User: The target is DsrF, an intracellular sulfur oxidation protein from Moorella. Its site is a mostly helical surface, and the binder is an antibody Fv.

Target sequence: MVLIPSAPYGTAAMVEGYRYAIGMASLEVDTTVVLLDDGVWAVYPGQNPKALQMKSLGEAFASIEDMGVKLLVSRESLEERGIPEDKILAGRVVDRAGLGEALAGAEGIIQF

Starting Fv: VH: QITLKESGPTLVKPTQTLTLTCTVSGFSLRRYIIHWIRQPPGKALEWLGVIYFNGKAKYNAAFMSRLTITKDNSKNQVVLTMNNMDPVDTATYYCARGEPGDFRLGYWGQGTLVTVSS VL: DIQMTQSPSSLSASVGDRVTITCKASQDVYYLLAWYQQKPGKAPKLLIYDASTRETGVPDRFSGSGYGTDFTFTISSLQPEDIATYFCQQALFTPVTFGQGTKLEIK

Folding the sequences together gives this model.
Amino acid sequence: MVLIPSAPYGTAAMVEGYRYAIGMASLEVDTTVVLLDDGVWAVYPGQNPKALQMKSLGEAFASIEDMGVKLLVSRESLEERGIPEDKILAGRVVDRAGLGEALAGAEGIIQF
Amino acid sequence: QITLKESGPTLVKPTQTLTLTCTVSGFSLRRYIIHWIRQPPGKALEWLGVIYFNGKAKYNAAFMSRLTITKDNSKNQVVLTMNNMDPVDTATYYCARGEPGDFRLGYWGQGTLVTVSS
Amino acid sequence: DIQMTQSPSSLSASVGDRVTITCKASQDVYYLLAWYQQKPGKAPKLLIYDASTRETGVPDRFSGSGYGTDFTFTISSLQPEDIATYFCQQALFTPVTFGQGTKLEIK
């Protein structure tokens, strides 16, 4: 499981997590990416002044599902930021309990 | 040994449909994405599209109304179909394997020149 | 779409010269930038990925640097066999986009 709590700007952390997940899926590892905290901005670029760059990252994250990577998005993190669930670009929204179940089932966890 | 080879007609008349087949060896189409790229004589490379692990394709918007990319994992084949060919579509067509972690193109076919002429 | 702009479009240099080619992306591509060599009538060959990592088997006279939007490719000491067209590619986003190429000739 790949946890991405980092914002899509300011560092390469989100891009590094994206690449790690694709690499693991290419090795046939059952891989899930979780966007939480500021990481949820990847799938909701909104009215951010850097919106064009953030939209491009959201489209890249949508494509990882086509490479067999599961994408989860924290409901609580969306709510804290005022992001409507029905406006995100990709991913399945999970609450704290659903995230806890996914973490409990994971054989390995890495954070970026 | 990793190889890709493009095959199909080398001469196509305007308005006809081009079908090219990329045959791969040494790796699984279940775990690597395949791109199609073309190069008009003396000009820059143009990305046409990609087919993902699950068989979903994504196309360059400039061509998407005319393009279809499909694959058969068991036959090690990826097929490009491009409708309504025009002389401006004359180019060398390549298939290439995408490498894990990004869209870099580590392995390319030798390419096939397709001429569109009356 | 991310436009990739190379400079110069062509150059001539002597054997032993240091050659530098630049590539500018219209958006931040972080370090996900590749360089290719293409000889006439041949498919491109990947030389550099992740802006600065040499592909296996690529001589160490080839190098790359840069981050974000501005990238540089260098041949430290030009050899006769390096006659080719060189081009960059951003490797993060679809549509995948390439620089227009730099044709390198030896004087």

How should I read the comparisons?

Advisor: All structures and outcomes here come from computational predictions, not measurements. Each variant is built on and compared with the reference, the best design so far. Numbering is sequential along each chain, with no antibody scheme.

User: What does light-chain Tyr30→Phe/Leu32→Asp do?

Advisor: Tyr30 touches target Ala12 and Val15 and hydrogen-bonds to Gln53 and the Pro8 backbone; Leu32 lies against target Val15 and Arg19. The variant is predicted to bind worse. Phe30 keeps nonpolar contacts without the hydrogen bonds, and Asp32 forms a salt bridge with Arg19 but leaves Val15. The new charge pair apparently cannot offset those losses.

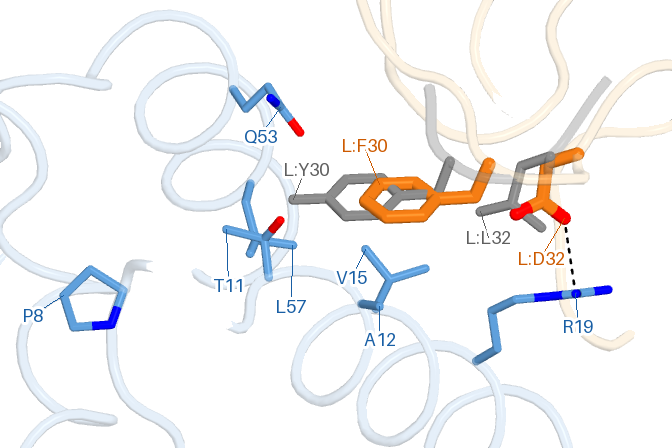
Light-chain Tyr30→Phe/Leu32→Asp, with old side chains gray, new ones orange, and target residues including Val15, Arg19 and Gln53 blue. Each close-up shows one of several predicted models, with close polar atoms joined by dashes; the text follows the consensus of the predictions, so the two can differ.

User: And heavy-chain Tyr52→Arg/light-chain Tyr30→Phe?

Advisor: Tyr52 rests on target Ser63, Asp66 and Met67, while Tyr30 has the contacts just described. This pair is predicted to weaken binding greatly. The Fv cannot be placed reliably, so contacts offer no explanation.

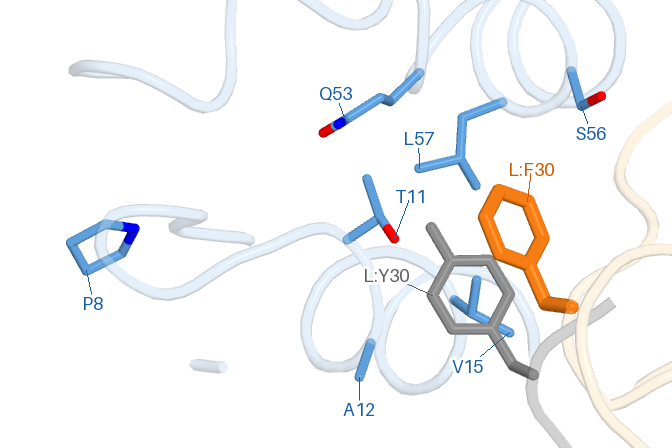
Light-chain Tyr30→Phe near target Pro8, Val15 and Gln53.

User: What about heavy-chain Arg31→His/light-chain Gln27→Asn?

Advisor: Arg31 forms a salt bridge with target Glu28, and Gln27 grazes target Ser56. The variant is predicted to bind better and becomes the reference. His31 still touches Glu28, Asn27 has no stable contact, and heavy-chain Asn54 gains packing and a hydrogen bond with target Met67. The Arg31 salt bridge seems dispensable, though neither change is isolated.

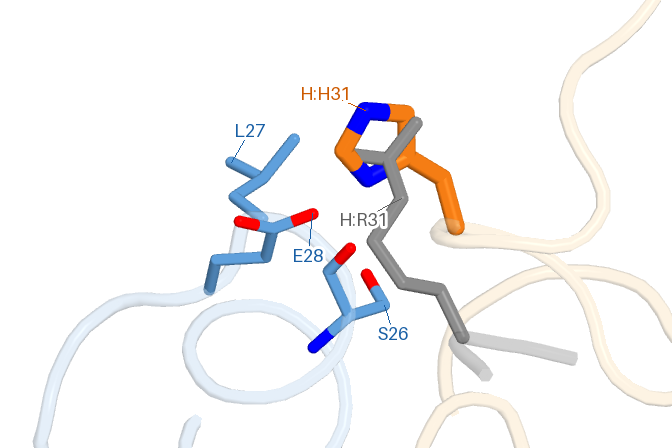
Heavy-chain Arg31→His beside target Ser26, Leu27 and Glu28.

User: How does heavy-chain His31→Gln/light-chain Phe93→Asn fare?

Advisor: His31 touches target Glu28, and Phe93, in CDR-L3, covers target Ser56 and Ala60. These changes are predicted to strengthen binding, and both carry forward. Gln31 only skims the target, while Asn93 keeps Ala60 and hydrogen-bonds to target Ser63. Light-chain Asp28 and Tyr30 now reach Ser56, so removing the ring may let CDR-L1 settle closer.

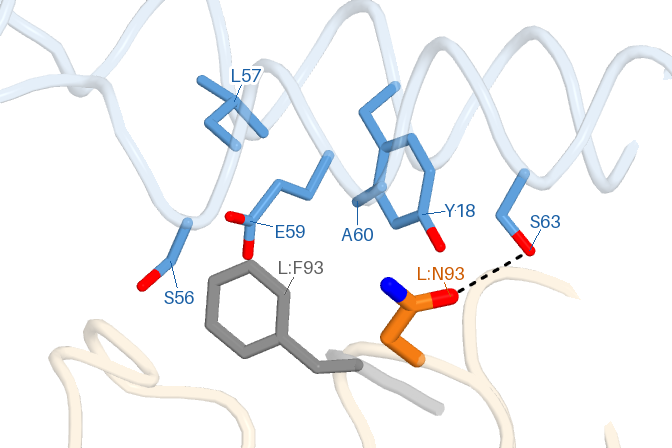
Light-chain Phe93→Asn near target Ser56, Ala60 and Ser63.

User: And heavy-chain Gln31→His/light-chain Thr94→Pro?

Advisor: Gln31 brushes target Ser26 and Leu27; Thr94 hydrogen-bonds to target Ser63. Predicted binding is about the same, so the reference stays. His31 reaches target Glu28 and bonds to the Ser26 backbone, while Pro94 loses contact. The effects may cancel, or both may be small.

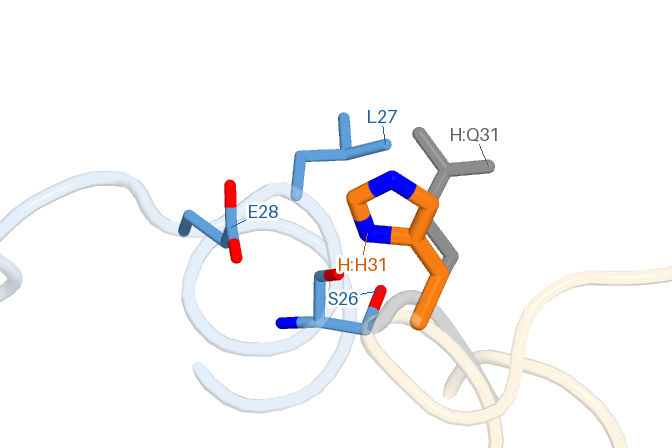
Heavy-chain Gln31→His beside target Ser26 and Glu28.

User: What of heavy-chain Ile33→Ser/light-chain Asn93→Phe?

Advisor: Ile33 has no consistent target contact, while Asn93 meets target Ala60 and Ser63. This variant is predicted to bind worse. Ser33 makes no stable contact either. Phe93 covers target Lys55, Ser56 and Ala60 without the Ser63 bond, and light-chain Asp28 and Tyr30 lose Ser56, suggesting that the ring crowds them.

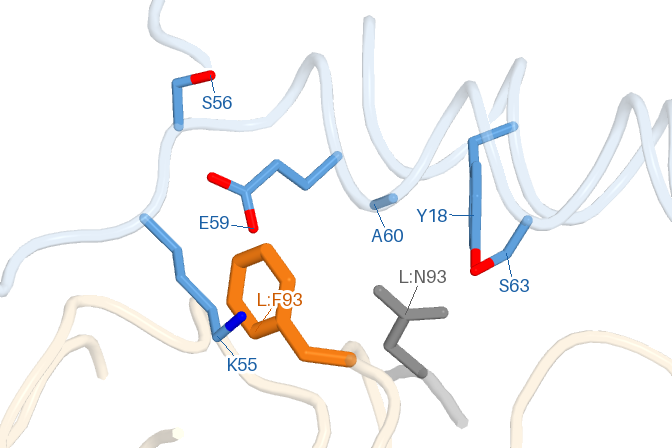
Light-chain Asn93→Phe near target Lys55, Ser56 and Ala60.

User: And heavy-chain Gln31→His/light-chain Asn27→Gln?

Advisor: Gln31 skims target Ser26 and Leu27, and Asn27 skims Ser56. The pair leaves predicted binding essentially unchanged and is not kept. His31 rests on target Ser26 and Glu28, while Gln27 stays peripheral, which may be why either amide serves there.

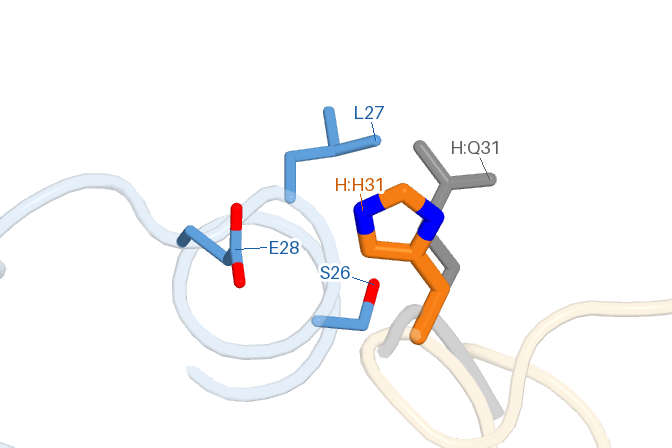
Heavy-chain Gln31→His with target Ser26, Leu27 and Glu28.

User: What about light-chain Asn27→Gln/Asn93→Phe?

Advisor: Asn27 grazes target Ser56; Asn93 touches target Ala60 and bonds to Ser63. Together the changes are predicted to weaken binding sharply. Gln27 remains marginal, Phe93 lies on target Ser56 and Leu57, and the Fv shifts, rearranging heavy-chain contacts too. Both variants restoring Phe93 fare poorly, which suggests a small polar residue fits better.

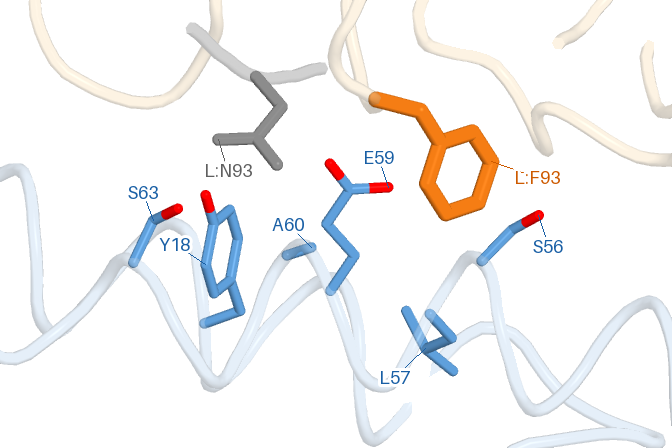
Light-chain Asn93→Phe near target Ser56, Leu57 and Ser63.

User: And heavy-chain Gln31→His/Gly101→Phe?

Advisor: Gln31 lightly meets target Ser26 and Leu27, and the backbone of Gly101, in CDR-H3, bonds to target Arg19. Binding is predicted to stay about level, and the reference holds. His31 again reaches Ser26 and Glu28. Phe101 lies against target Arg19 and Gly23, perhaps an even trade for the hydrogen bond.

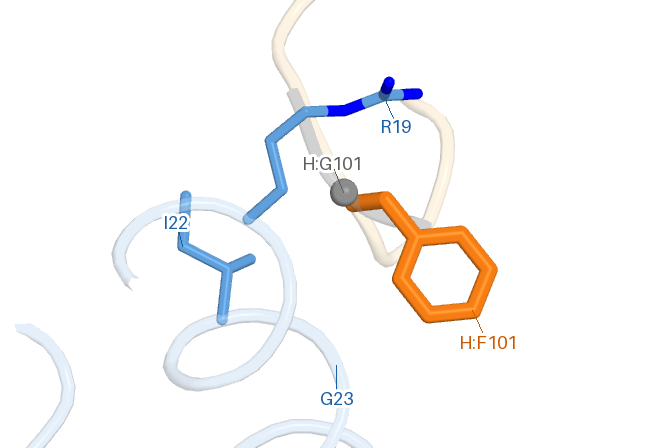
Heavy-chain Gly101→Phe beside target Arg19, Ile22 and Gly23.

User: What does heavy-chain Arg30→Pro/light-chain Tyr30→Leu do?

Advisor: Arg30 pairs with target Glu28. Tyr30 nestles against target Thr11, Val15, Ser56 and Leu57, bonding to the Gln53 and Leu57 backbones. The variant is predicted to bind far worse. Pro30 loses the salt bridge, and Leu30 retains only packing with Val15 and Leu57. Either loss could be responsible.

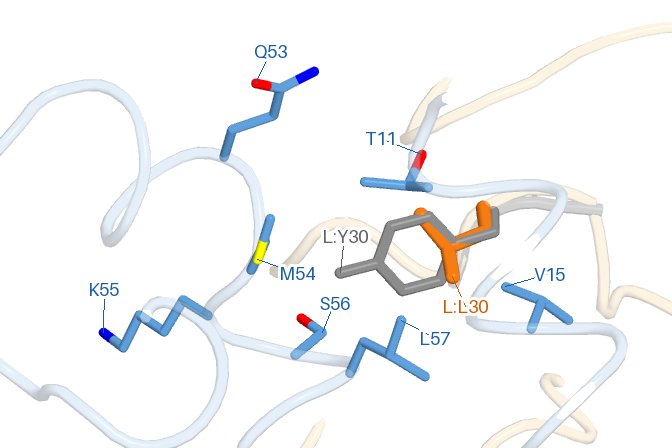
Light-chain Tyr30→Leu among target Thr11, Val15 and Leu57.

User: And heavy-chain Lys56→Pro/light-chain Tyr30→Arg?

Advisor: Lys56 forms a salt bridge with target Asp66, and Tyr30 sits against target Val15 and Leu57. These changes are predicted to weaken binding severely. No dependable arrangement emerges, so reasons are speculative: proline removes a charge and restricts the backbone, while arginine brings charge to a largely nonpolar patch.

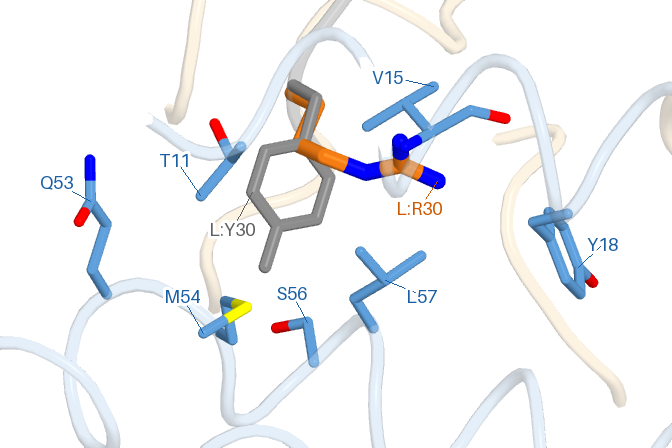
Light-chain Tyr30→Arg, overlaid on the reference's pose, near target Val15 and Leu57.

User: How about heavy-chain Gln31→His/Ile33→Ser?

Advisor: Both lie in CDR-H1, where Gln31 brushes target Ser26 and Leu27 and Ile33 lacks a stable contact. The variant is predicted to bind better and becomes the reference. His31 touches target Glu28, Ser33 remains unengaged, and heavy-chain Lys58 gains a salt bridge with target Asp66. Heavy-chain Gly101 and light-chain Asn93 lose their hydrogen bonds. Earlier pairs containing Gln31→His were neutral, so Ser33 may help indirectly, but it is never changed alone.

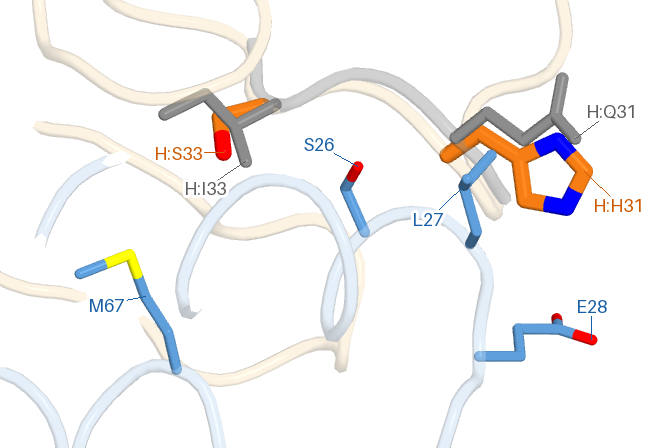
Heavy-chain Gln31→His/Ile33→Ser near target Glu28 and Met67.

User: And light-chain Tyr30→Ile/Leu92→His?

Advisor: Tyr30 touches target Thr11, Val15, Ser56 and Leu57. Leu92 lies against target Tyr18, Ser56 and Ala60, its backbone bonding to Tyr18. This one is predicted to bind much worse. Ile30 loses Ser56 and the bond to the Leu57 backbone; His92 bonds to Ser56 but leaves Tyr18 and Ala60. New polar contacts seemingly cannot replace the original fit.

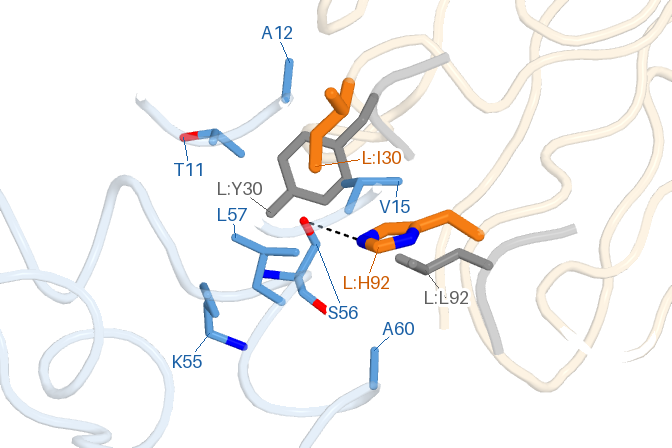
Light-chain Tyr30→Ile/Leu92→His near target Val15, Ser56 and Leu57.

User: What about heavy-chain Phe53→Asp/Phe103→Tyr?

Advisor: Both rings touch target Met67, and Phe53 also covers Ala25 and Ser26. The pair is predicted to weaken binding greatly. Both replacements make only glancing contact, probably because a charge and an added hydroxyl suit this mostly nonpolar surface poorly, though their shares are unknown.

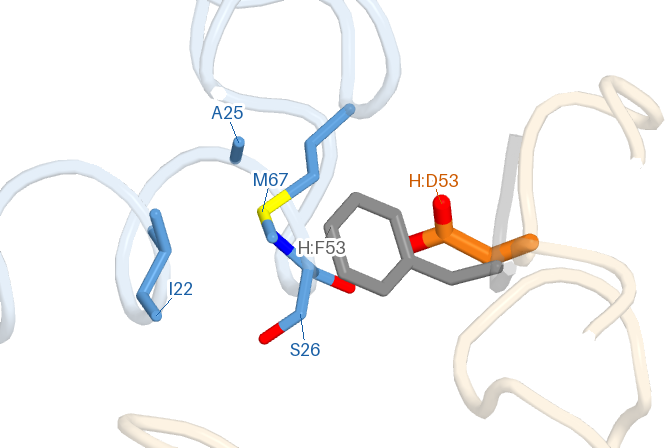
Heavy-chain Phe53→Asp beside target Ala25, Ser26 and Met67.

User: And heavy-chain Tyr52→His/Asn54→Phe?

Advisor: In CDR-H2, Tyr52 rests on target Asp66 and Met67, while Asn54 touches Met67 and bonds to the Asp66 backbone. The variant is predicted to bind worse. His52 keeps the same partners, and Phe54 meets target Met67 and Gly68 without that bond. The missing bond or histidine's smaller ring may be the cost.

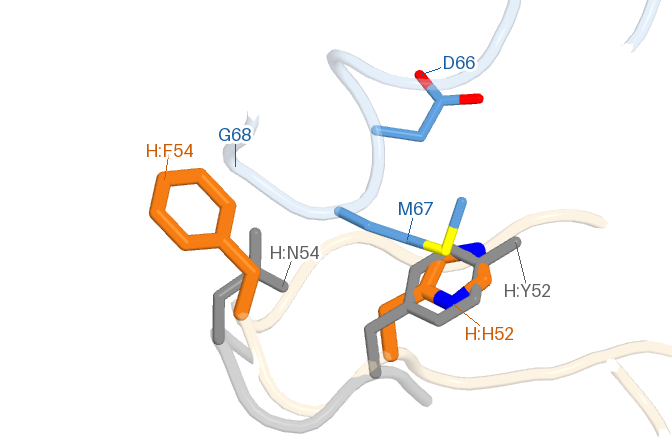
Heavy-chain Tyr52→His/Asn54→Phe near target Asp66, Met67 and Gly68.

User: How does heavy-chain Lys56→Tyr/light-chain Leu92→Thr fare?

Advisor: Lys56 pairs with target Asp66, and Leu92 spans target Tyr18, Ser56 and Ala60. The changes are predicted to weaken binding. Tyr56 replaces the salt bridge with a hydrogen bond, and the shorter Thr92 hardly reaches the target. Lost charge attraction and looser packing may both contribute.

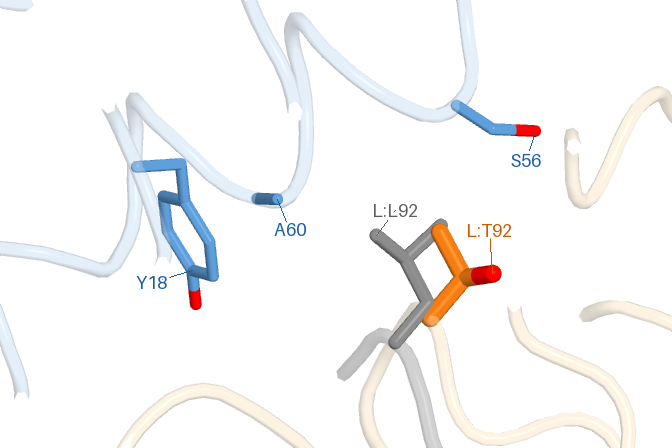
Light-chain Leu92→Thr beside target Tyr18, Ser56 and Ala60.

User: And light-chain Tyr31→Phe/Leu92→Gly?

Advisor: Tyr31 lies on target Val15 and Arg19, and Leu92 on Tyr18, Ser56 and Ala60. This variant is predicted to bind far worse. Phe31 meets target Ala12 and Val15 but leaves Arg19, and Gly92 loses contact. Every variant replacing Leu92 fares poorly, suggesting its nonpolar bulk matters, although each carries another change.

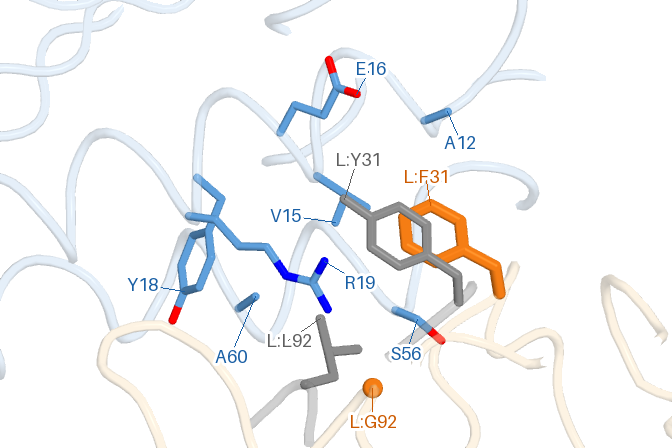
Light-chain Tyr31→Phe/Leu92→Gly near target Val15, Tyr18 and Arg19.

User: Which design is best overall, and what does this target want?

Advisor: The best carries heavy-chain Arg31→His/Ile33→Ser and light-chain Gln27→Asn/Phe93→Asn. It is predicted to bind far better than the start, with a confidently modelled interface.

Final Fv: VH: QITLKESGPTLVKPTQTLTLTCTVSGFSLRHYSIHWIRQPPGKALEWLGVIYFNGKAKYNAAFMSRLTITKDNSKNQVVLTMNNMDPVDTATYYCARGEPGDFRLGYWGQGTLVTVSS VL: DIQMTQSPSSLSASVGDRVTITCKASNDVYYLLAWYQQKPGKAPKLLIYDASTRETGVPDRFSGSGYGTDFTFTISSLQPEDIATYFCQQALNTPVTFGQGTKLEIK

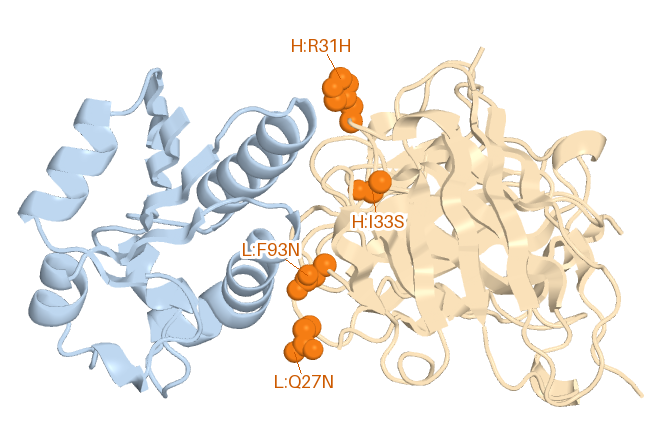
The whole final complex, with the target pale blue, the binder pale orange and side chains that differ from the start as orange spheres.

The changes all come in pairs, so preferences at single positions are inferences. In the light chain, the predictions favor Tyr30, which combines packing around target Val15 and Leu57 with hydrogen bonding, nonpolar Leu92 against target Tyr18 and Ala60, and a small polar Asn93 beside them.

In the heavy chain, they favor aromatic Tyr52, Phe53 and Phe103 around target Met67, with Asn54 bonding to the neighboring target backbone. Complementary charges complete the modelled interface: heavy-chain Lys56 and Lys58 meet target Asp66, heavy-chain Arg30 meets target Glu28, and heavy-chain Asp102 and light-chain Asp50 meet target Arg19.

Heavy-chain position 31 and light-chain position 27 appear more tolerant. The predictions argue against replacing light-chain Tyr30 or Leu92, placing a bulky ring at light-chain position 93, or giving up nonpolar packing for a charge, even one that forms a salt bridge.